# Substitutions in a minibinder directed at holo-[acyl-carrier-protein] synthase

The target was holo-[acyl-carrier-protein] synthase from the TACK group.

Target sequence, possibly a single domain: MIGEMGIGIDIIDVTRFAKIPYAEKKDFYKKIFLPSEIKYCLKYKNPYERFAGKFAIKEAVQKSINESISPLKIAVSHSHSKPQVRLLDKKKTDYLFIASISHDKKLAVAVVIAEKILKNVRK

Starting binder sequence: SPREYSPGEQRAVYRRIRREVGPLLPPGSEVLLRKLHRAVLAKLDDSDLSELLRAVKDAARQLQ

A model of the two together, with the target as the first chain:
């Protein structure tokens, strides 16, 4: 069954995160990113590009749905270099997310398409 | 910050979205095209339109 679709777009200056290093501002990062996401980003030579990408995806997810959701309830992972999105909050409405991220110079551009999965509740 | 767009500018952006993204979407995706149009106009001042459309096209390709 085809459900209702939403879209969110966000654009972030990658240098925003480089100006607030994780080691100096851990509480800031912990309000936005899951421990697994922080561990993942810190493995990279440029972790702040990775943080900015995940932040942009989280912002786009929030814009793609009509429900309020904390960034700590939005898990962003990667499979075959593609971002994957999963909601950690148990919502009454299930969503399928497709996410894409593009980088150019100092910008990260995230696009999220959310499909609300509508189920027939009659059995 | 979003800026005001003339009707001509809005039409030109929509025509570009329809031309570049429309063929990548399933048949009957007119609602999604209109949502894409509004989202792009909200962000046009923040980034290059080409970069926005590249991300939109990448996401659209993943639908199919």
């Amino acid at each position: 069954m085809i459900g209702e679709m939403g879209i969110g777009i966000d654009i972030i200056d990658v240098t925003r995160f480089a100006k607030i290093p994780y080691a100096e501002k851990k509480d800031f990062y912990k309000k936005i990113f899951l421990p697994s996401e922080i561990k993942y980003c810190l493995k990279y030579k440029n972790p702040y590009e990775r943080f900015a990408g995940k932040f942009a995806i989280k912002e786009a997810v929030q814009k793609s749905i009509n429900e309020s959701i904390s960034p700590l309830k939005i898990a962003v992972s990667h499979s075959h270099s593609k971002p994957q999105v999963r909601l950690l909050d148990k919502k009454k409405t299930d969503y399928l997310f497709i996410a894409s991220i593009s980088h150019d110079k100092k910008l990260a551009v995230a696009v999220v398409i959310a499909e609300k999965i509508l189920k027939n509740v009659r059995k | 910050s979003p800026r005001e767009y003339s009707p001509g500018e809005q039409r030109a952006v929509y025509r570009r979205i329809r031309r570049e993204v429309g063929p990548l979407l399933p048949p009957g995706s007119e609602v999604l095209l209109r949502k894409l149009h509004r989202a792009v106009l909200a962000k046009l001042d923040d980034s290059d339109l080409s970069e926005l459309l590249r991300a939109v096209k990448d996401a659209a390709r993943q639908l199919q």

All structures and effects on binding were computed rather than measured, and may be in error.

## 1. K43N

The K43N candidate was predicted to bind about as tightly as the starting design, which remained the baseline. In binder helix 2, K43 had packed against target I9 and I11 and formed a salt bridge with target D10, while lying near the like-charged target K63. Asparagine kept the packing and gave up both charge interactions, so the lost attraction and the relieved repulsion may have cancelled.

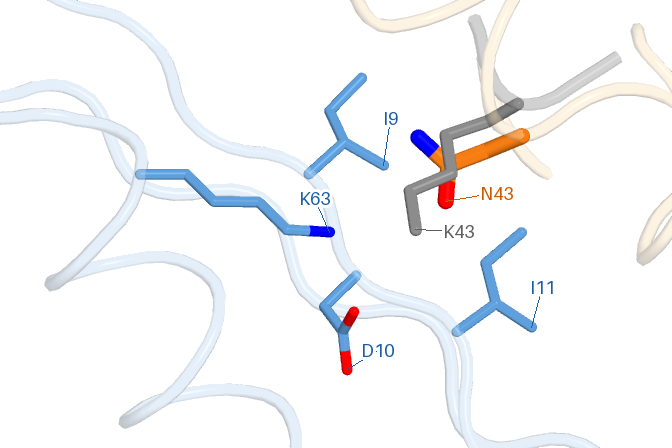
K43N, with the old side chain in gray, the new one in orange and target I9, D10, I11 and K63 in blue. Throughout, dashed lines are the polar contacts of just the one model drawn; some don't hold up in repeat predictions, and the text doesn't count them.

## 2. L63Y

When the binder carried L63Y, its predicted affinity fell, and the baseline was kept. L63, near the end of binder helix 3, had rested against target I98. The tyrosine candidate could not be placed reliably on the target, so a poor fit of the larger, more polar ring was only an inference.

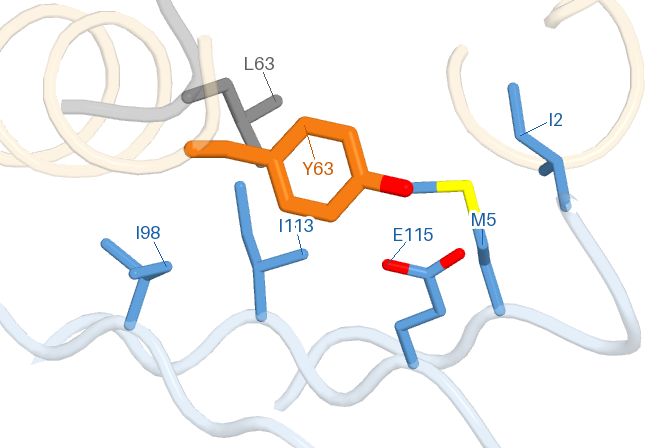
L63Y beside target I2, M5, I98, I113 and E115.

## 3. L36I/S47A

The next candidate was L36I/S47A. It greatly helped predicted binding and became the baseline. Residue 36, in binder helix 2, packed against target I7 as either leucine or isoleucine. In the following loop, S47 had packed against target I11, which alanine only grazed, and binder E51 lost its hydrogen bond to target S102. These contacts did not explain the gain, and neither substitution could be credited alone.

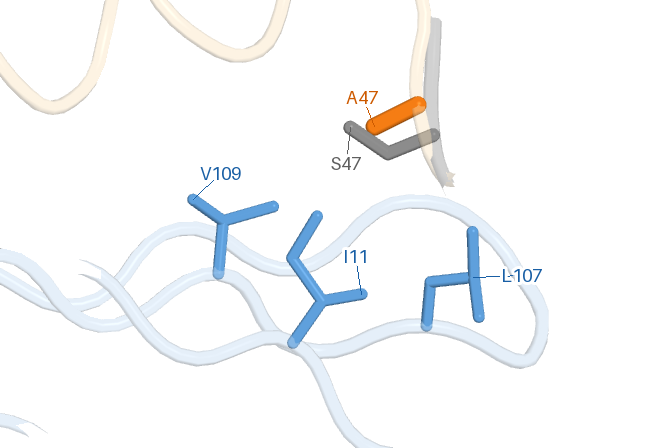
S47A beside target I11, L107 and V109.

## 4. D46K

With D46K in place, modelled binding was stronger than for the baseline, and the substitution was carried forward. D46, in binder helix 2, had lain against target I11, whereas lysine made only glancing contact with target I11 and L107. Packing therefore offered no clear explanation, although removing a carboxylate from beside a nonpolar side chain may have helped.

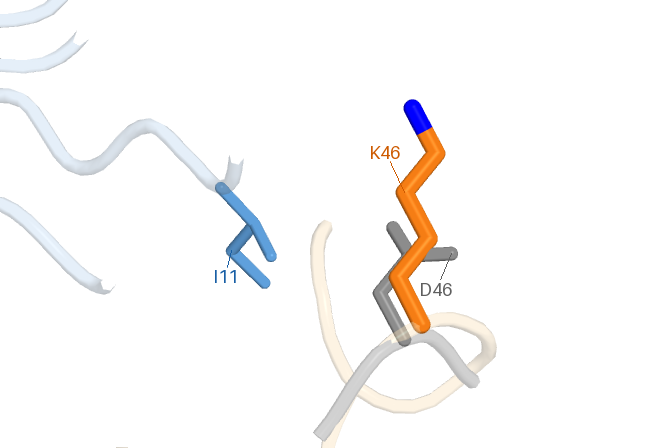
D46K beside target I11.

## 5. V40F

In the case of V40F, predicted binding suffered severely, and valine was retained. V40, in binder helix 2, had only brushed target I9. Phenylalanine found no consistent contact with the target, although binder L32 gained packing against target I7. The ring may have disturbed the binder's own packing, but the interface contacts did not account for the loss.

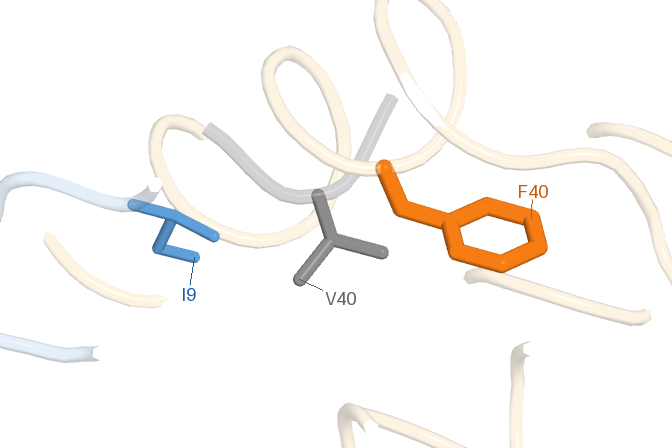
V40F beside target I9.

## 6. A59Q/L63K

The complex with the A59Q/L63K candidate was predicted to be far weaker than that with the baseline, and the pair was dropped. In binder helix 3, A59 had packed against target V111 and I113, and L63 against target I98 and I113. No reliable binding arrangement emerged for the candidate. Polar groups are costly to bury on such a hydrophobic surface, a plausible cause, but the two effects were not separated.

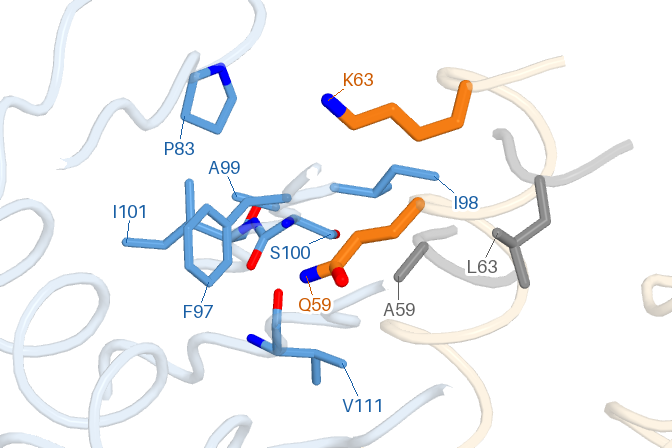
A59Q/L63K laid onto the earlier design's pose, near target residues including I98, A99, S100 and V111.

## 7. A59L

When the binder carried A59L, its computed affinity fell sharply, and the baseline stood. Leucine kept alanine's contacts with target V111 and I113 and also reached target I98, A99, S100 and V112. Binder K46 and L52 gained packing against target I11, and binder R54 a hydrogen bond to target S102. More contact thus did not mean a better fit; alanine probably let helix 3 sit closer to the target's strands.

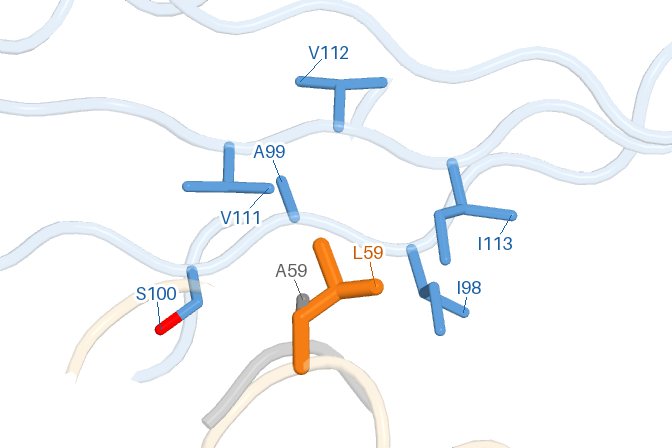
A59L among target I98, A99, S100, V111, V112 and I113.

## 8. K35E/A39V

K35E/A39V altered binder helix 2. It badly hurt predicted binding and was not kept. K35 had hydrogen-bonded to the backbone of target M5, whereas glutamate packed against target I7, as binder L32 now also did. Residue 39 contacted target I9 before and after. Loss of the hydrogen-bond donor, crowding by the branched valine, or both could have been responsible.

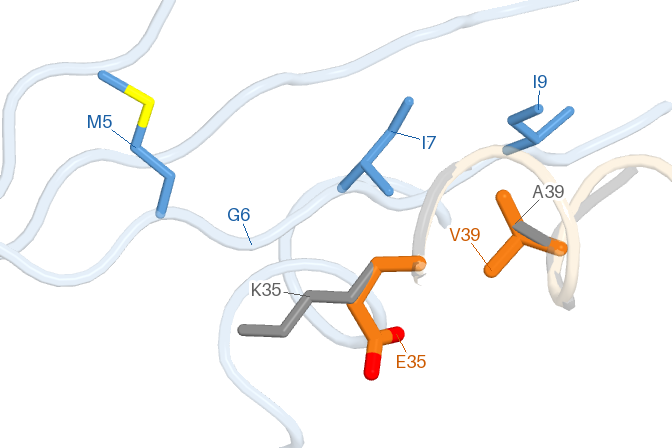
K35E/A39V beside target M5, G6, I7 and I9.

## 9. A59K

With A59K in place, predicted binding was far weaker, and alanine was retained. Where A59 had fitted against target V111 and I113, the lysine candidate gave no dependable model of the complex. Together with A59L, this suggested that the site had little room for a long side chain, whether charged or hydrophobic.

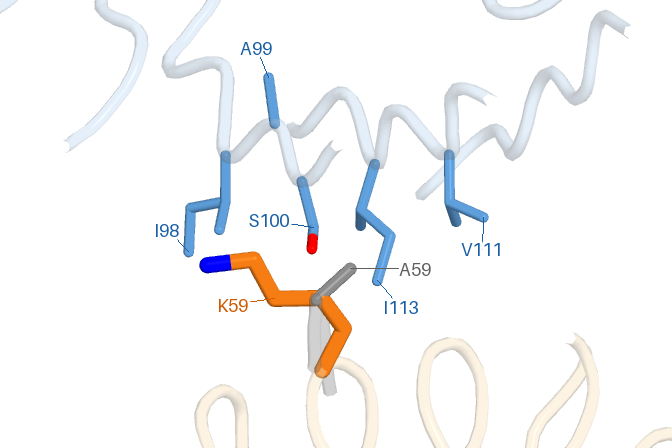
A59K beside target I98, A99, S100, V111 and I113.

## 10. L63A

As for L63A, modelled binding suffered greatly, and the baseline was unchanged. Binder L63 had covered target I98 and I113, while alanine scarcely reached I98. Lost hydrophobic packing was the likely cause. Since tyrosine had also fared worse on an earlier baseline, the position appeared to prefer a medium-sized aliphatic side chain.

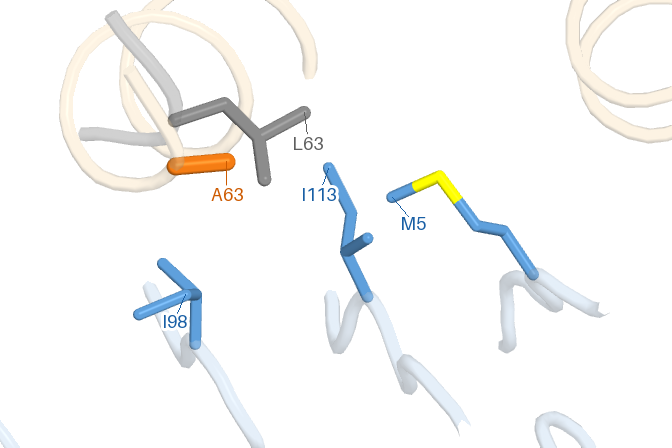
L63A beside target M5, I98 and I113.

## 11. K43R/Q62M

The K43R/Q62M candidate was predicted to bind far less tightly than the baseline and was set aside. Arginine kept the packing against target I9 and I11 and added a hydrogen bond to the I9 backbone, but also pressed against the positively charged target K63. In binder helix 3, M62 contacted target I98 and S100 but lacked glutamine's hydrogen bond to the backbone of target A99. Binder V56 also lost contact with target V111. Either charge repulsion or the missing hydrogen bond may have contributed.

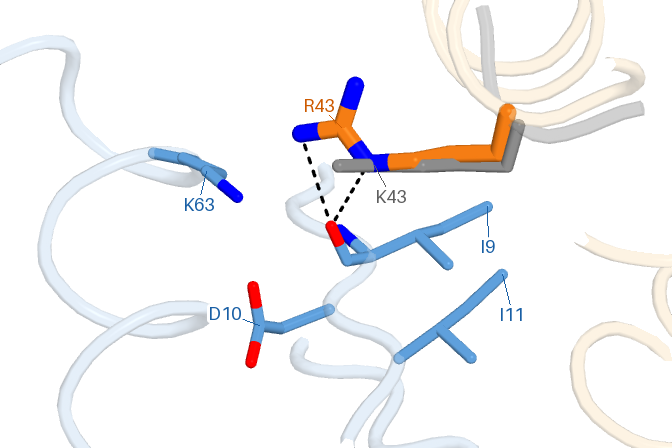
K43R beside target I9, D10, I11 and K63.

## 12. A55W

When the binder carried A55W, its expected affinity dropped steeply, and the substitution was discarded. A55, in helix 3, had packed against target V111 and hydrogen-bonded through its backbone to target S100. Tryptophan met target V109 instead, and the binder shifted. Binder V56 left target V111, binder Q62 lost its bond to target A99, and binder E51 moved away from target D104. The indole was probably too bulky for the original arrangement.

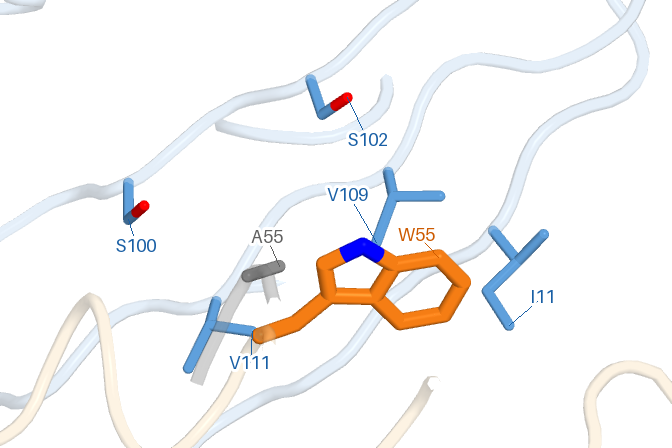
A55W among target I11, S100, S102, V109 and V111.

## 13. K35N

The next substitution was K35N. It strongly impaired predicted binding, so lysine stayed. Both side chains hydrogen-bonded from binder helix 2 to the backbone of target M5, leaving the loss unexplained by the contacts. Lysine's length or charge may have mattered beyond the bond itself.

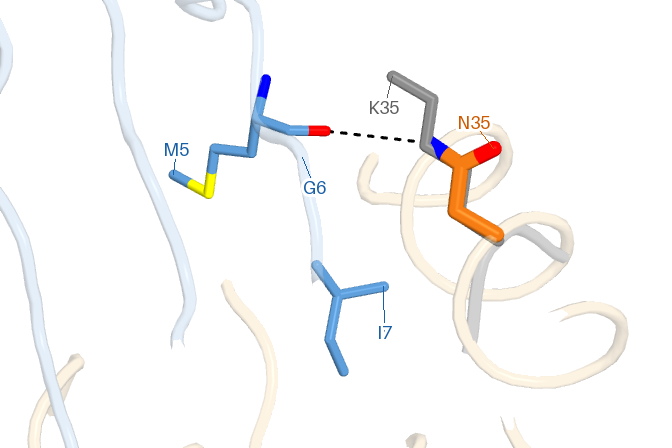
K35N beside target M5, G6 and I7.

## 14. A60Y

With A60Y in place, computed binding was much weaker than for the baseline, which was kept. A60, in binder helix 3, had made marginal contact with target I113. Tyrosine packed against that residue, while the hydrogen bond from binder K35 moved from the backbone of target M5 to that of target G3. Accommodating the ring may have disturbed this end of the interface.

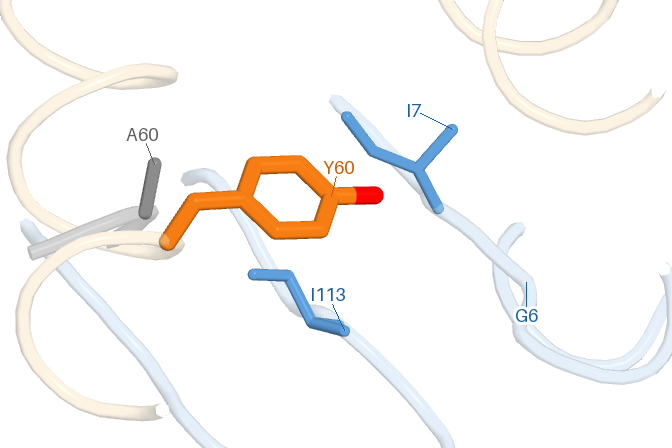
A60Y beside target G6, I7 and I113.

## 15. K43T

In the case of K43T, predicted binding was essentially unaffected, and the baseline stood. Threonine preserved the packing against target I9 and I11 without placing a positive charge near target K63. Binder L32 and K46 gained contact with target I7 and I11, respectively. As with K43N, a charge at this position seemed dispensable.

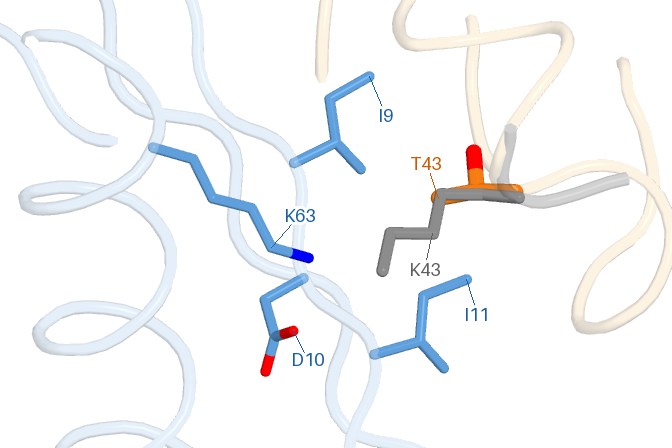
K43T beside target I9, D10, I11 and K63.

## 16. V56W

The modelled complex with V56W was far less tight than the baseline complex, and valine was retained. V56, in binder helix 3, had packed against target V111, and tryptophan extended this to target I7 and I113. Binder K35 gained contact with target I7, but binder A59 lost its packing against target V111 and I113. The large ring probably propped the helix away from the target.

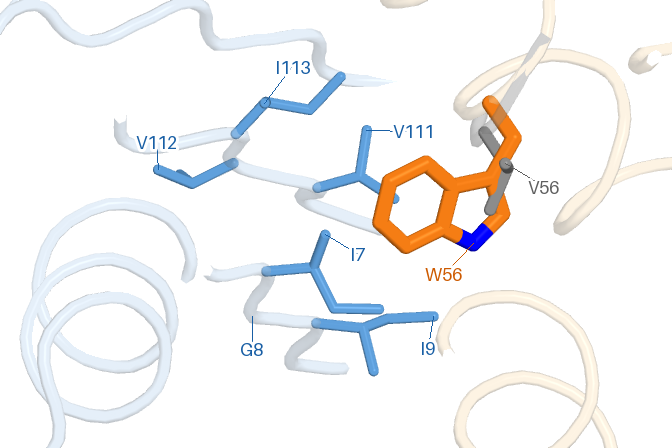
V56W among target I7, G8, I9, V111, V112 and I113.

## 17. E51S

When the binder carried E51S, its predicted affinity rose, and this candidate became the baseline. E51, in helix 3, had lain against target D104, bringing two negative charges together. Serine kept the contact and formed a hydrogen bond to D104. Exchanging repulsion for a hydrogen bond plausibly explained the gain, even though binder D48 now lay near the same target aspartate.

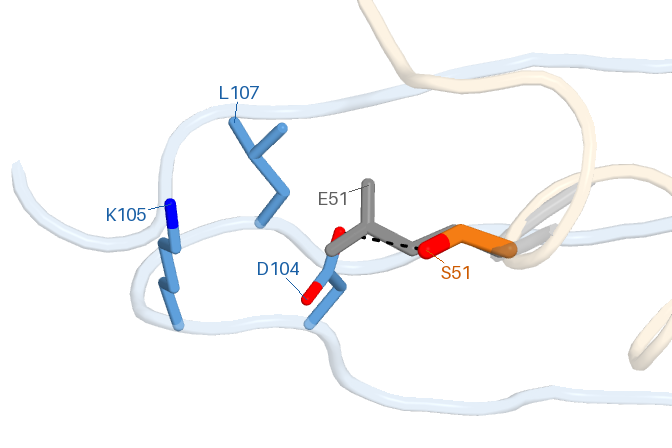
E51S beside target D104, K105 and L107.

## 18. L32F/K43E

L32F/K43E altered binder helix 2. It left predicted binding about the same and was not adopted. Phenylalanine kept leucine's contacts with target M5 and I7 and added target G6 and I113. Glutamate still packed against target I9 and I11 but reversed lysine's charge pairings, forming a salt bridge with target K63 while lying near the like-charged target D10. Binder K46 gained packing against target I11, and binder A55 lost it against target V111. The substitutions may have been individually neutral or may have offset each other.

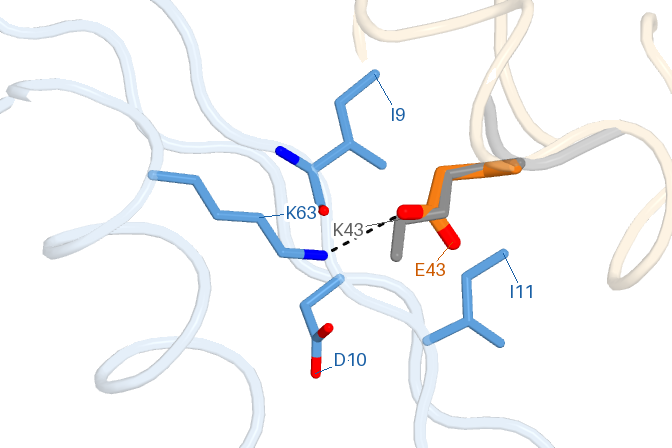
K43E beside target I9, D10, I11 and K63.

## 19. A55L

With A55L in place, predicted binding roughly matched the baseline, which was retained. Leucine kept alanine's backbone hydrogen bond to target S100 and its contact with target V111, and added packing against target S100, I101, S102 and V109. Binder D48 moved away from target D104, but hydrogen bonds were lost from binder S51 to target D104 and from binder Q62 to target A99. These gains and losses may have balanced.

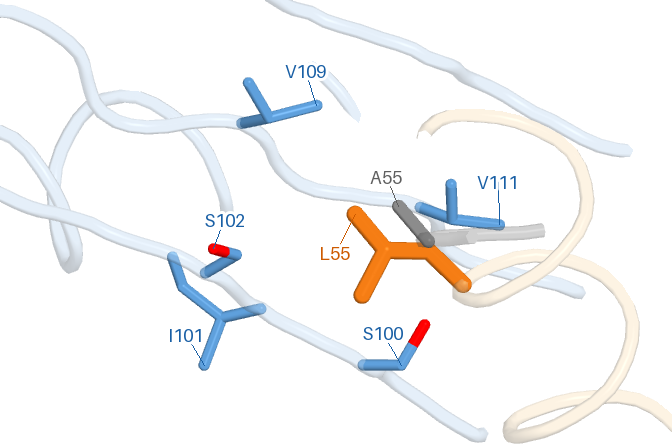
A55L among target S100, I101, S102, V109 and V111.

## Final design and target preferences

The best design carried L36I/D46K/S47A/E51S. It was predicted to bind far better than the starting design, and its interface was modelled with confidence.

Final binder sequence: SPREYSPGEQRAVYRRIRREVGPLLPPGSEVLLRKIHRAVLAKLDKADLSSLLRAVKDAARQLQ

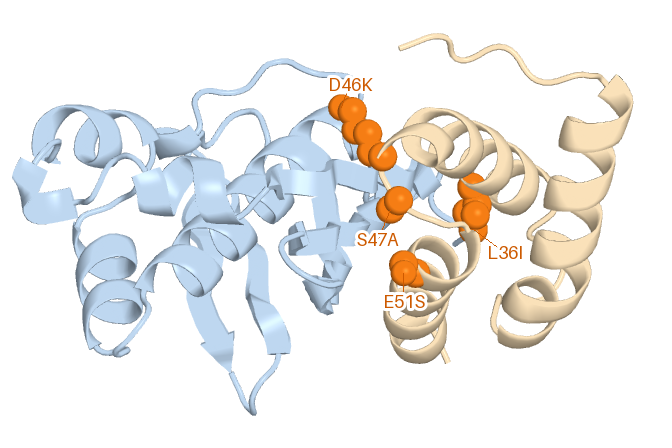
The final complex, with the target in pale blue, the binder in pale orange and the side chains of L36I/D46K/S47A/E51S as orange spheres.

The predictions favored compact aliphatic side chains laid across the target's hydrophobic strands. In binder helix 2, L32, I36 and A39 covered target M5, I7 and I9, with I36 and the loop residue A47 supported only as a pair. In helix 3, A55, V56, A59 and L63 covered target I98, V111 and I113. Alanine was preferred at binder position 59 and leucine at 63, while position 55 accepted either.

Around this core, the predictions favored lysine at binder positions 35 and 46 and a small, neutral hydrogen-bond donor at 51, opposite target D104. Binder Q62 bonded to the backbone of target A99, although its contribution was never isolated. Binder position 43, near the opposite charges of target D10 and K63, tolerated neutral polar residues.

The predictions disfavored aromatic rings at binder positions 40, 55, 56, 60 and 63, longer side chains at 59, truncation at 63 and a negative charge at 51. Added bulk often increased contact with the target without improving predicted binding.